The starting design is a nanobody modelled against a largely helical surface of a DUF3887 domain-containing protein from Pseudodesulfovibrio. It makes contact through all three CDR loops and part of its framework. All the structures and outcomes here come from prediction, and none from experiment.

Target: MRIRYYLATGLLVLLLASPSPSAAFEASGWKQQGPEFHAEQFFDLMVEGRVEDAFKTLMGKERTDTVIELKQELERECEKSGNPLGYEQIFKQRVGKSLIRLRYLLLFPKMPKTFDIYYYNPDGQGWNLRTFTYGRDIKSAFNQ

Starting nanobody: EVQLVESGGGLVQAGGSLRLSCVASGITISTAYLAWYRQPPGNERDWVATIYRSGIEYADSVKGRFTVSRDNAKNTLYLQMNSLEPEDTATYYCWDIINQIWGQGTLVTVSS

Folding the sequences together gives this model.
Amino acid sequence: MRIRYYLATGLLVLLLASPSPSAAFEASGWKQQGPEFHAEQFFDLMVEGRVEDAFKTLMGKERTDTVIELKQELERECEKSGNPLGYEQIFKQRVGKSLIRLRYLLLFPKMPKTFDIYYYNPDGQGWNLRTFTYGRDIKSAFNQ
Amino acid sequence: EVQLVESGGGLVQAGGSLRLSCVASGITISTAYLAWYRQPPGNERDWVATIYRSGIEYADSVKGRFTVSRDNAKNTLYLQMNSLEPEDTATYYCWDIINQIWGQGTLVTVSS
Repeated sequence: MRIRYYLATGLLVLLLASPSPSAAFEASGWKQQGPEFHAEQFFDLMVEGRVEDAFKTLMGKERTDTVIELKQELERECEKSGNPLGYEQIFKQRVGKSLIRLRYLLLFPKMPKTFDIYYYNPDGQGWNLRTFTYGRDIKSAFNQ
Repeated sequence: EVQLVESGGGLVQAGGSLRLSCVASGITISTAYLAWYRQPPGNERDWVATIYRSGIEYADSVKGRFTVSRDNAKNTLYLQMNSLEPEDTATYYCWDIINQIWGQGTLVTVSS
């Protein structure tokens, strides 16, 4: 599975170019427990200020220029403003049985950052991360 | 390179106890995010417990019977299993959440 990321209007959109046959990523232990288990490991590490480790849990070893830039941005935010104080899931949206979007706020001391994380499970055999979006602007928490 | 090696599995009667070990190399146990999973014969892997820097979470089916602990000096994660039931029969795996690396597993068989 290949993941591509695009940044537009203060919103980072990670677009999947095509499924990549990465057995290691799809064989991860979180697929049985589901999307929240996977997402919240990421946010727990972000609260600790462990940005690199957080992205490893979310995406494995995938490294695009956009992901590298986002990691560096979040590392600078932790250094400048302190680690996130916590996180909140602000909604969960299902489309059928196969597609879930989770929206989280990551609570930096001065300003929240918004994450939408999209998971897909077409055959009932386990969830797969498909993409996420990252909002720098507080207004992104209020978007659809 | 991260490696995880489980040991301590074996045959035990119902009501008995076992302690499993997961010896780690290439990571530091005190700050690692690790989990115990188990795979019953003919079934998929089930989550057992997760240990992260500030806490431990357990699956409902093992709460009160299983305990996770660390030995930082030996770089080892333990799973103490008490009051074992036949349903606990499985291959038990240690998993590194951050690096997404499995150990090879250790078999626990609980006889009636």

Numbering runs sequentially along each chain, not by an antibody scheme. The binder's CDR1 and CDR2 lie by target residues D44 to R50, while CDR3 reaches target S28, G29, Q41, L45 and the stretch from D53 to T57. Framework residues meet target G29, Q32 and Q33. Each variant is built on the current lead and compared with it, beginning with this design. Every replacement is in the binder.

The first variant is I98→L in CDR3, where the isoleucine rests against target L45, D53 and K56. It is expected to be a much weaker binder, and no reliable pose emerges. Leucine is the same size but branches farther from the backbone, so shape probably matters here as well as hydrophobicity.

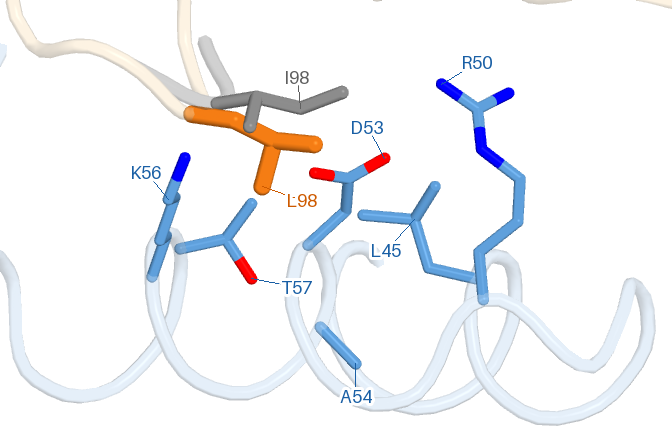
I98→L overlaid on the earlier pose near target L45, D53 and K56, with the old side chain gray, the new one orange and target residues blue. Dashes in these pictures mark polar contacts in a single prediction; the text goes by what most predictions agree on, which may be fewer bonds.

Next, Y33→F in CDR1 comes with I97→V in CDR3. Y33 lies against target D44, L45 and E48 and hydrogen-bonds to E48, while I97 touches target Q41. The expectation is a far weaker binder, again without a dependable pose. Phenylalanine lacks tyrosine's hydrogen-bonding hydroxyl and valine shortens the side chain, so either could be responsible.

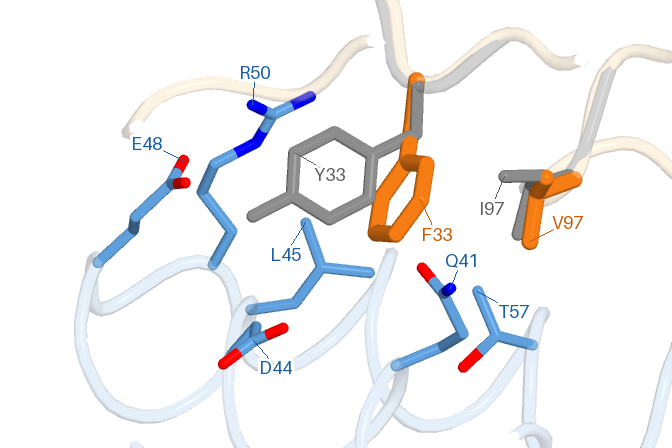
Y33→F and I97→V overlaid on the earlier pose, near target Q41, D44, L45 and E48.

I97→M changes that same neighbor of target Q41 on its own. This variant is expected to be a stronger binder and becomes the current lead. Methionine keeps Q41 and also reaches target W30 and F37, probably because its longer, flexible chain can settle against their aromatic rings. Binder W95 also gains target W30, Y33 gains Q41, and R45 forms a backbone hydrogen bond with Q32.

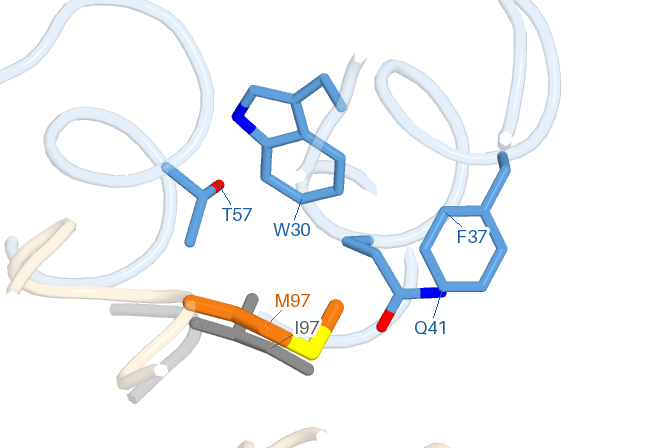
I97→M with target W30, F37, Q41 and T57.

In CDR2, Y52→L and E57→Q replace residues that only graze target Q41 and F37, respectively. Predicted binding is about the same, so the lead stands. L52 brushes both target residues and Q57 brushes F37. Such light contact may explain the tolerance.

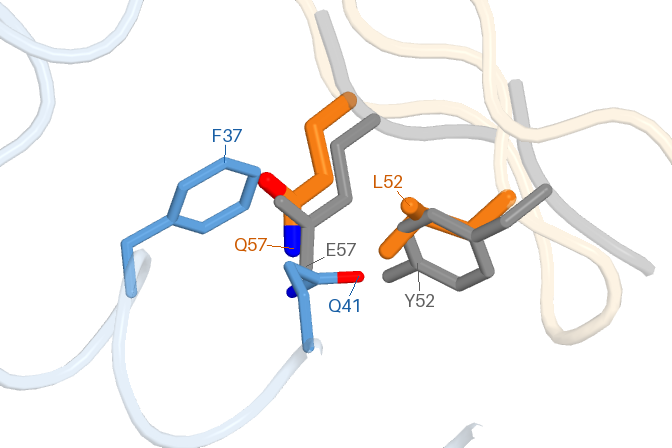
Y52→L and E57→Q beside target F37 and Q41.

R53→K is paired with the reversal M97→I. R53, in CDR2, forms a salt bridge with target E48, and M97 lies against target W30, F37 and Q41. A weaker binder is expected. Lysine still touches E48 but loses the salt bridge, isoleucine keeps only Q41, and binder W95 loses target W30. The reversal could account for the decline, leaving lysine's share uncertain.

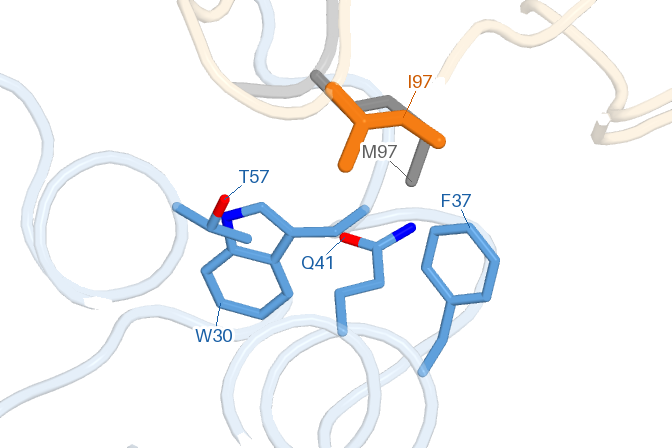
M97→I with target W30, F37, Q41 and T57.

Y33→F with R53→D alters the binder's hydrogen-bond and salt-bridge partners for target E48. Y33 also touches target Q41 and L45 at this stage. The result is expected to be a much weaker binder, with no trustworthy pose. Removing the hydroxyl while putting a negative charge beside a glutamate plausibly spoils this patch, though the two effects can't be separated.

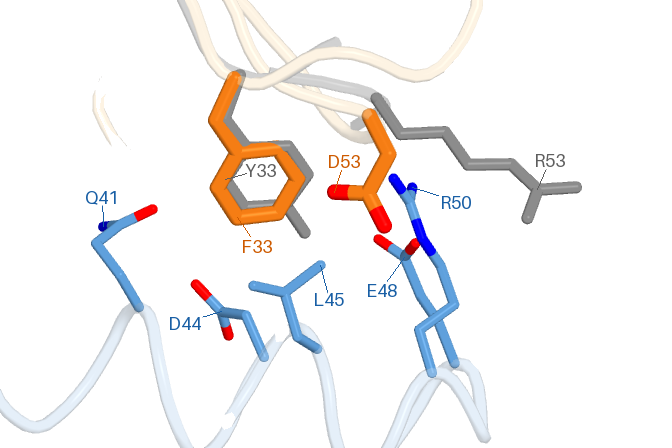
Y33→F and R53→D overlaid on the earlier pose, near target D44, L45 and E48.

The next variant combines T50→N in CDR2 with Q100→Y in CDR3. T50 sits against target F37, and Q100 hydrogen-bonds to the backbone of target K56 and T57. It is expected to be a stronger binder, and both replacements join M97 in the current lead.

N50 hydrogen-bonds to target Q33. Y100 nestles among target A24, F25, S28, W30, T57 and G60, with hydrogen bonds to W30 and the T57 backbone. A broad ring with a polar tip seems well suited to this mixed surface, but neither replacement is tested alone. Binder Y33 regains packing against target E48, while M97 loses F37 and R45 loses its bond to Q32.

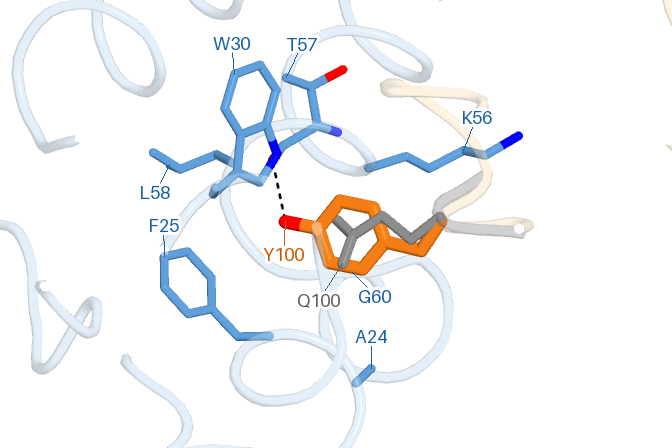
Q100→Y among target A24, F25, W30, T57 and G60.

I98→F puts an aromatic ring where isoleucine meets target L45, D53 and K56. Expect a far weaker binder here, with no convincing pose. The ring may be too bulky, although the leucine result suggests that size is only part of the explanation.

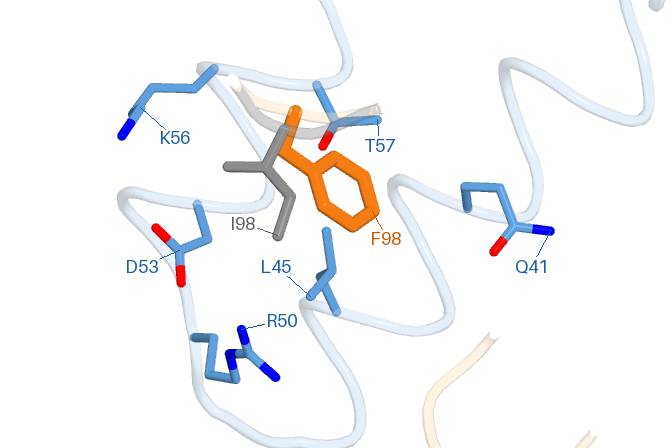
I98→F overlaid on the earlier pose, near target L45, D53 and K56.

Y33→K replaces the tyrosine that spans target Q41, D44, L45 and E48 and hydrogen-bonds to E48. This is expected to be a much weaker binder, and its placement is unresolved. A positive charge looks reasonable beside acidic residues, but it apparently can't substitute for a flat ring with a well-placed hydroxyl.

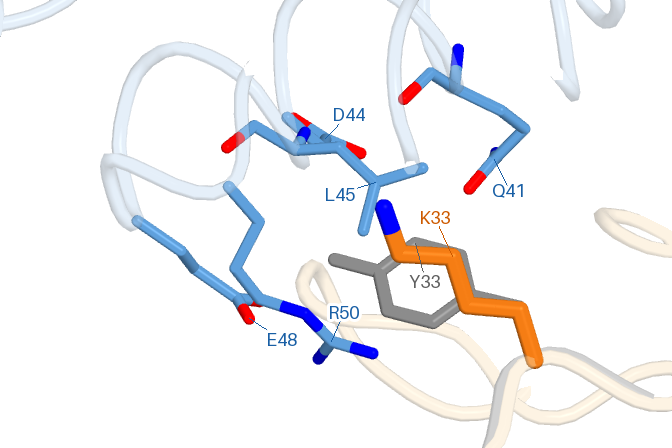
Y33→K overlaid on the earlier pose, near target Q41, D44, L45 and E48.

Y52→N and E57→G revisit CDR2, where Y52 now rests on target Q41 and E57 on target F37. The pair is expected to give a weaker binder. N52 hydrogen-bonds to Q41, and G57 makes no lasting contact. Binder N50 and M97 pick up F37, but N50 loses target Q33, M97 loses W30 and Y100 loses G60. The smaller side chains may let the interface shift unfavorably, whereas leucine and glutamine were tolerated on an earlier lead.

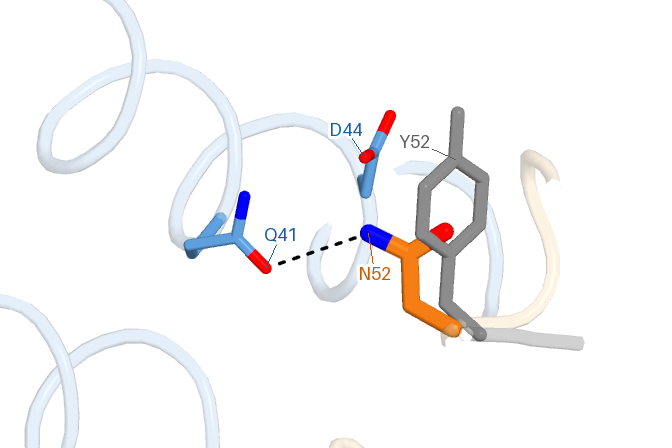
Y52→N beside target Q41 and D44.

Y33→F now comes with E57→Q, changing the tyrosine bonded to target E48 and the glutamate lying on target F37. A far weaker binder is the expected result. F33 keeps only target D44 and L45, and Q57 has no consistent contact. Binder W95 and M97 lose target W30 and N99 loses a hydrogen bond to K56, although N50 gains F37. Since E57→Q appeared earlier in a neutral variant, the missing hydroxyl is the likelier cause.

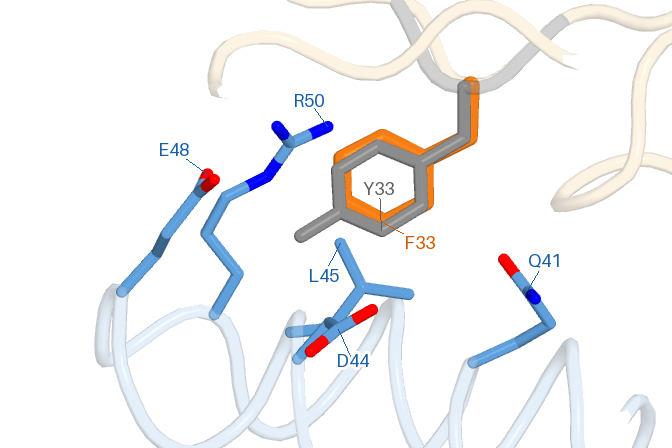
Y33→F with target Q41, D44, L45 and E48.

I98→Q introduces an amide at the contact with target L45, D53 and K56. It is expected to be a much weaker binder. The nanobody adopts a different pose, with Q98 touching target F37 and hydrogen-bonding to Q41. Glutamine probably can't reproduce the fit that supports the original orientation.

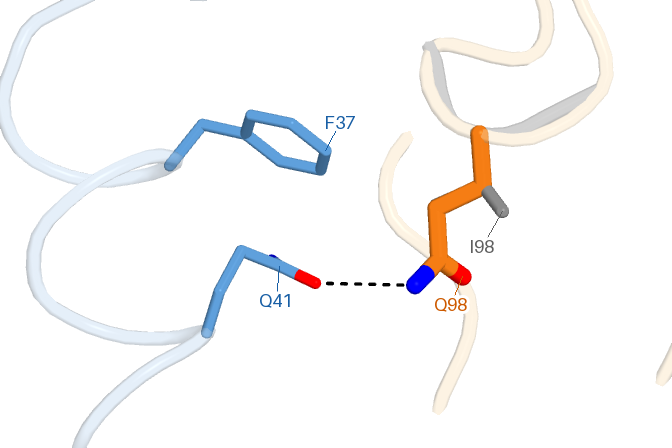
I98→Q near target F37 and Q41, with the old binder overlaid on the new pose.

S54→G removes a CDR2 side chain that has no regular contact with the target. The variant is expected to be a stronger binder and takes over as the current lead. G54 makes no steady contact either, but binder N50, Y52 and M97 all gain packing against target F37. Glycine's backbone freedom may help the loop settle, though the contacts don't establish that.

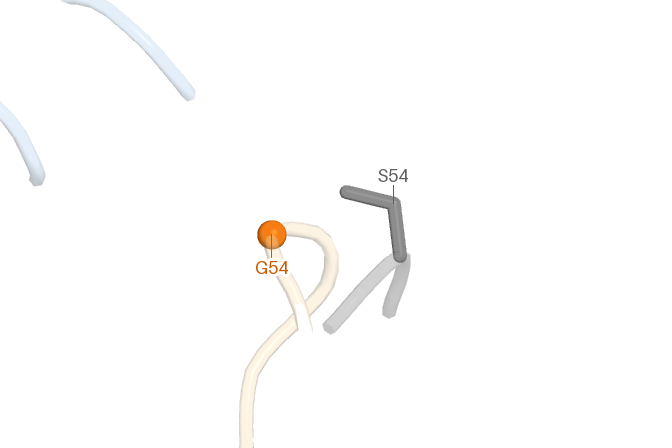
S54→G, with no target residue near enough to be drawn.

I98→Q is then tried on this lead, where isoleucine still meets target L45, D53 and K56. Once more a far weaker binder is expected, this time without a credible pose. The change in CDR2 doesn't appear to relax the need for isoleucine's fit.

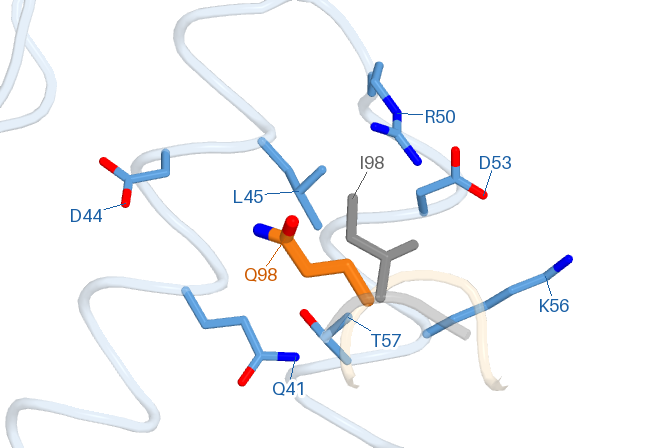
I98→Q near target L45, D53 and K56.

I98→R brings a long, positive side chain to that same L45, D53 and K56 patch of the target. It is expected to be a much weaker binder, and no pose can be relied on. Arginine could in principle pair with D53, but it also approaches K56 and lacks isoleucine's compact shape.

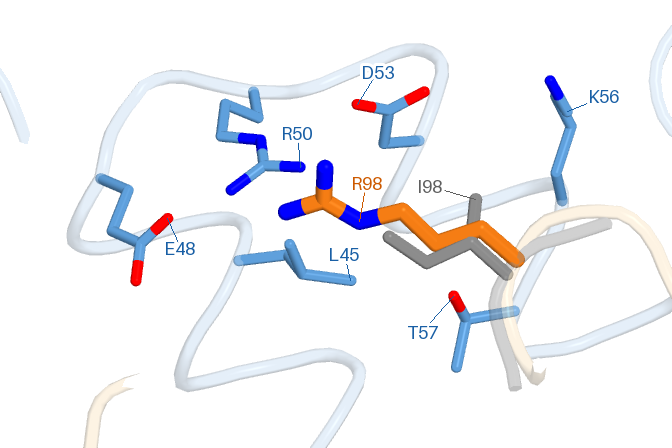
I98→R overlaid on the earlier pose, near target L45, D53 and K56.

The best design overall carries T50→N, S54→G, I97→M and Q100→Y. It has a confidently modelled interface and is expected to be a far stronger binder than the start.

Final nanobody: EVQLVESGGGLVQAGGSLRLSCVASGITISTAYLAWYRQPPGNERDWVANIYRGGIEYADSVKGRFTVSRDNAKNTLYLQMNSLEPEDTATYYCWDMINYIWGQGTLVTVSS

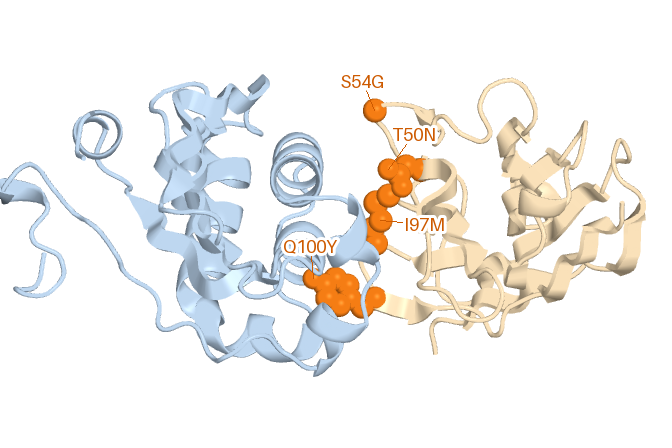
The final complex, with the target pale blue, the binder pale orange and the side chains that differ from the start as orange spheres.

For this target, the predictions favor isoleucine at binder position 98, against target L45, D53 and K56, and tyrosine at 33, covering target Q41 to E48 and hydrogen-bonding to E48. Binder R53 adds a salt bridge to E48, though it is never changed alone. They also favor a long, flexible hydrophobic side chain, methionine, at 97 to reach target W30 and F37. Y100, in the target's pocket around F25, W30 and T57, is favored jointly with N50, which bonds to target Q33. Glycine at 54 seems to help indirectly. The untested framework residues Y37, W47 and W102, along with W95 in CDR3, cover target A27 to Q33.

The predictions argue against leucine, phenylalanine, glutamine or arginine at binder position 98, and against losing the ring or the hydroxyl at 33. They also discourage shrinking 52 and 57 together to asparagine and glycine and, less certainly, placing an acid at 53. At 33 and 98, a precise fit appears to count for more than a complementary charge.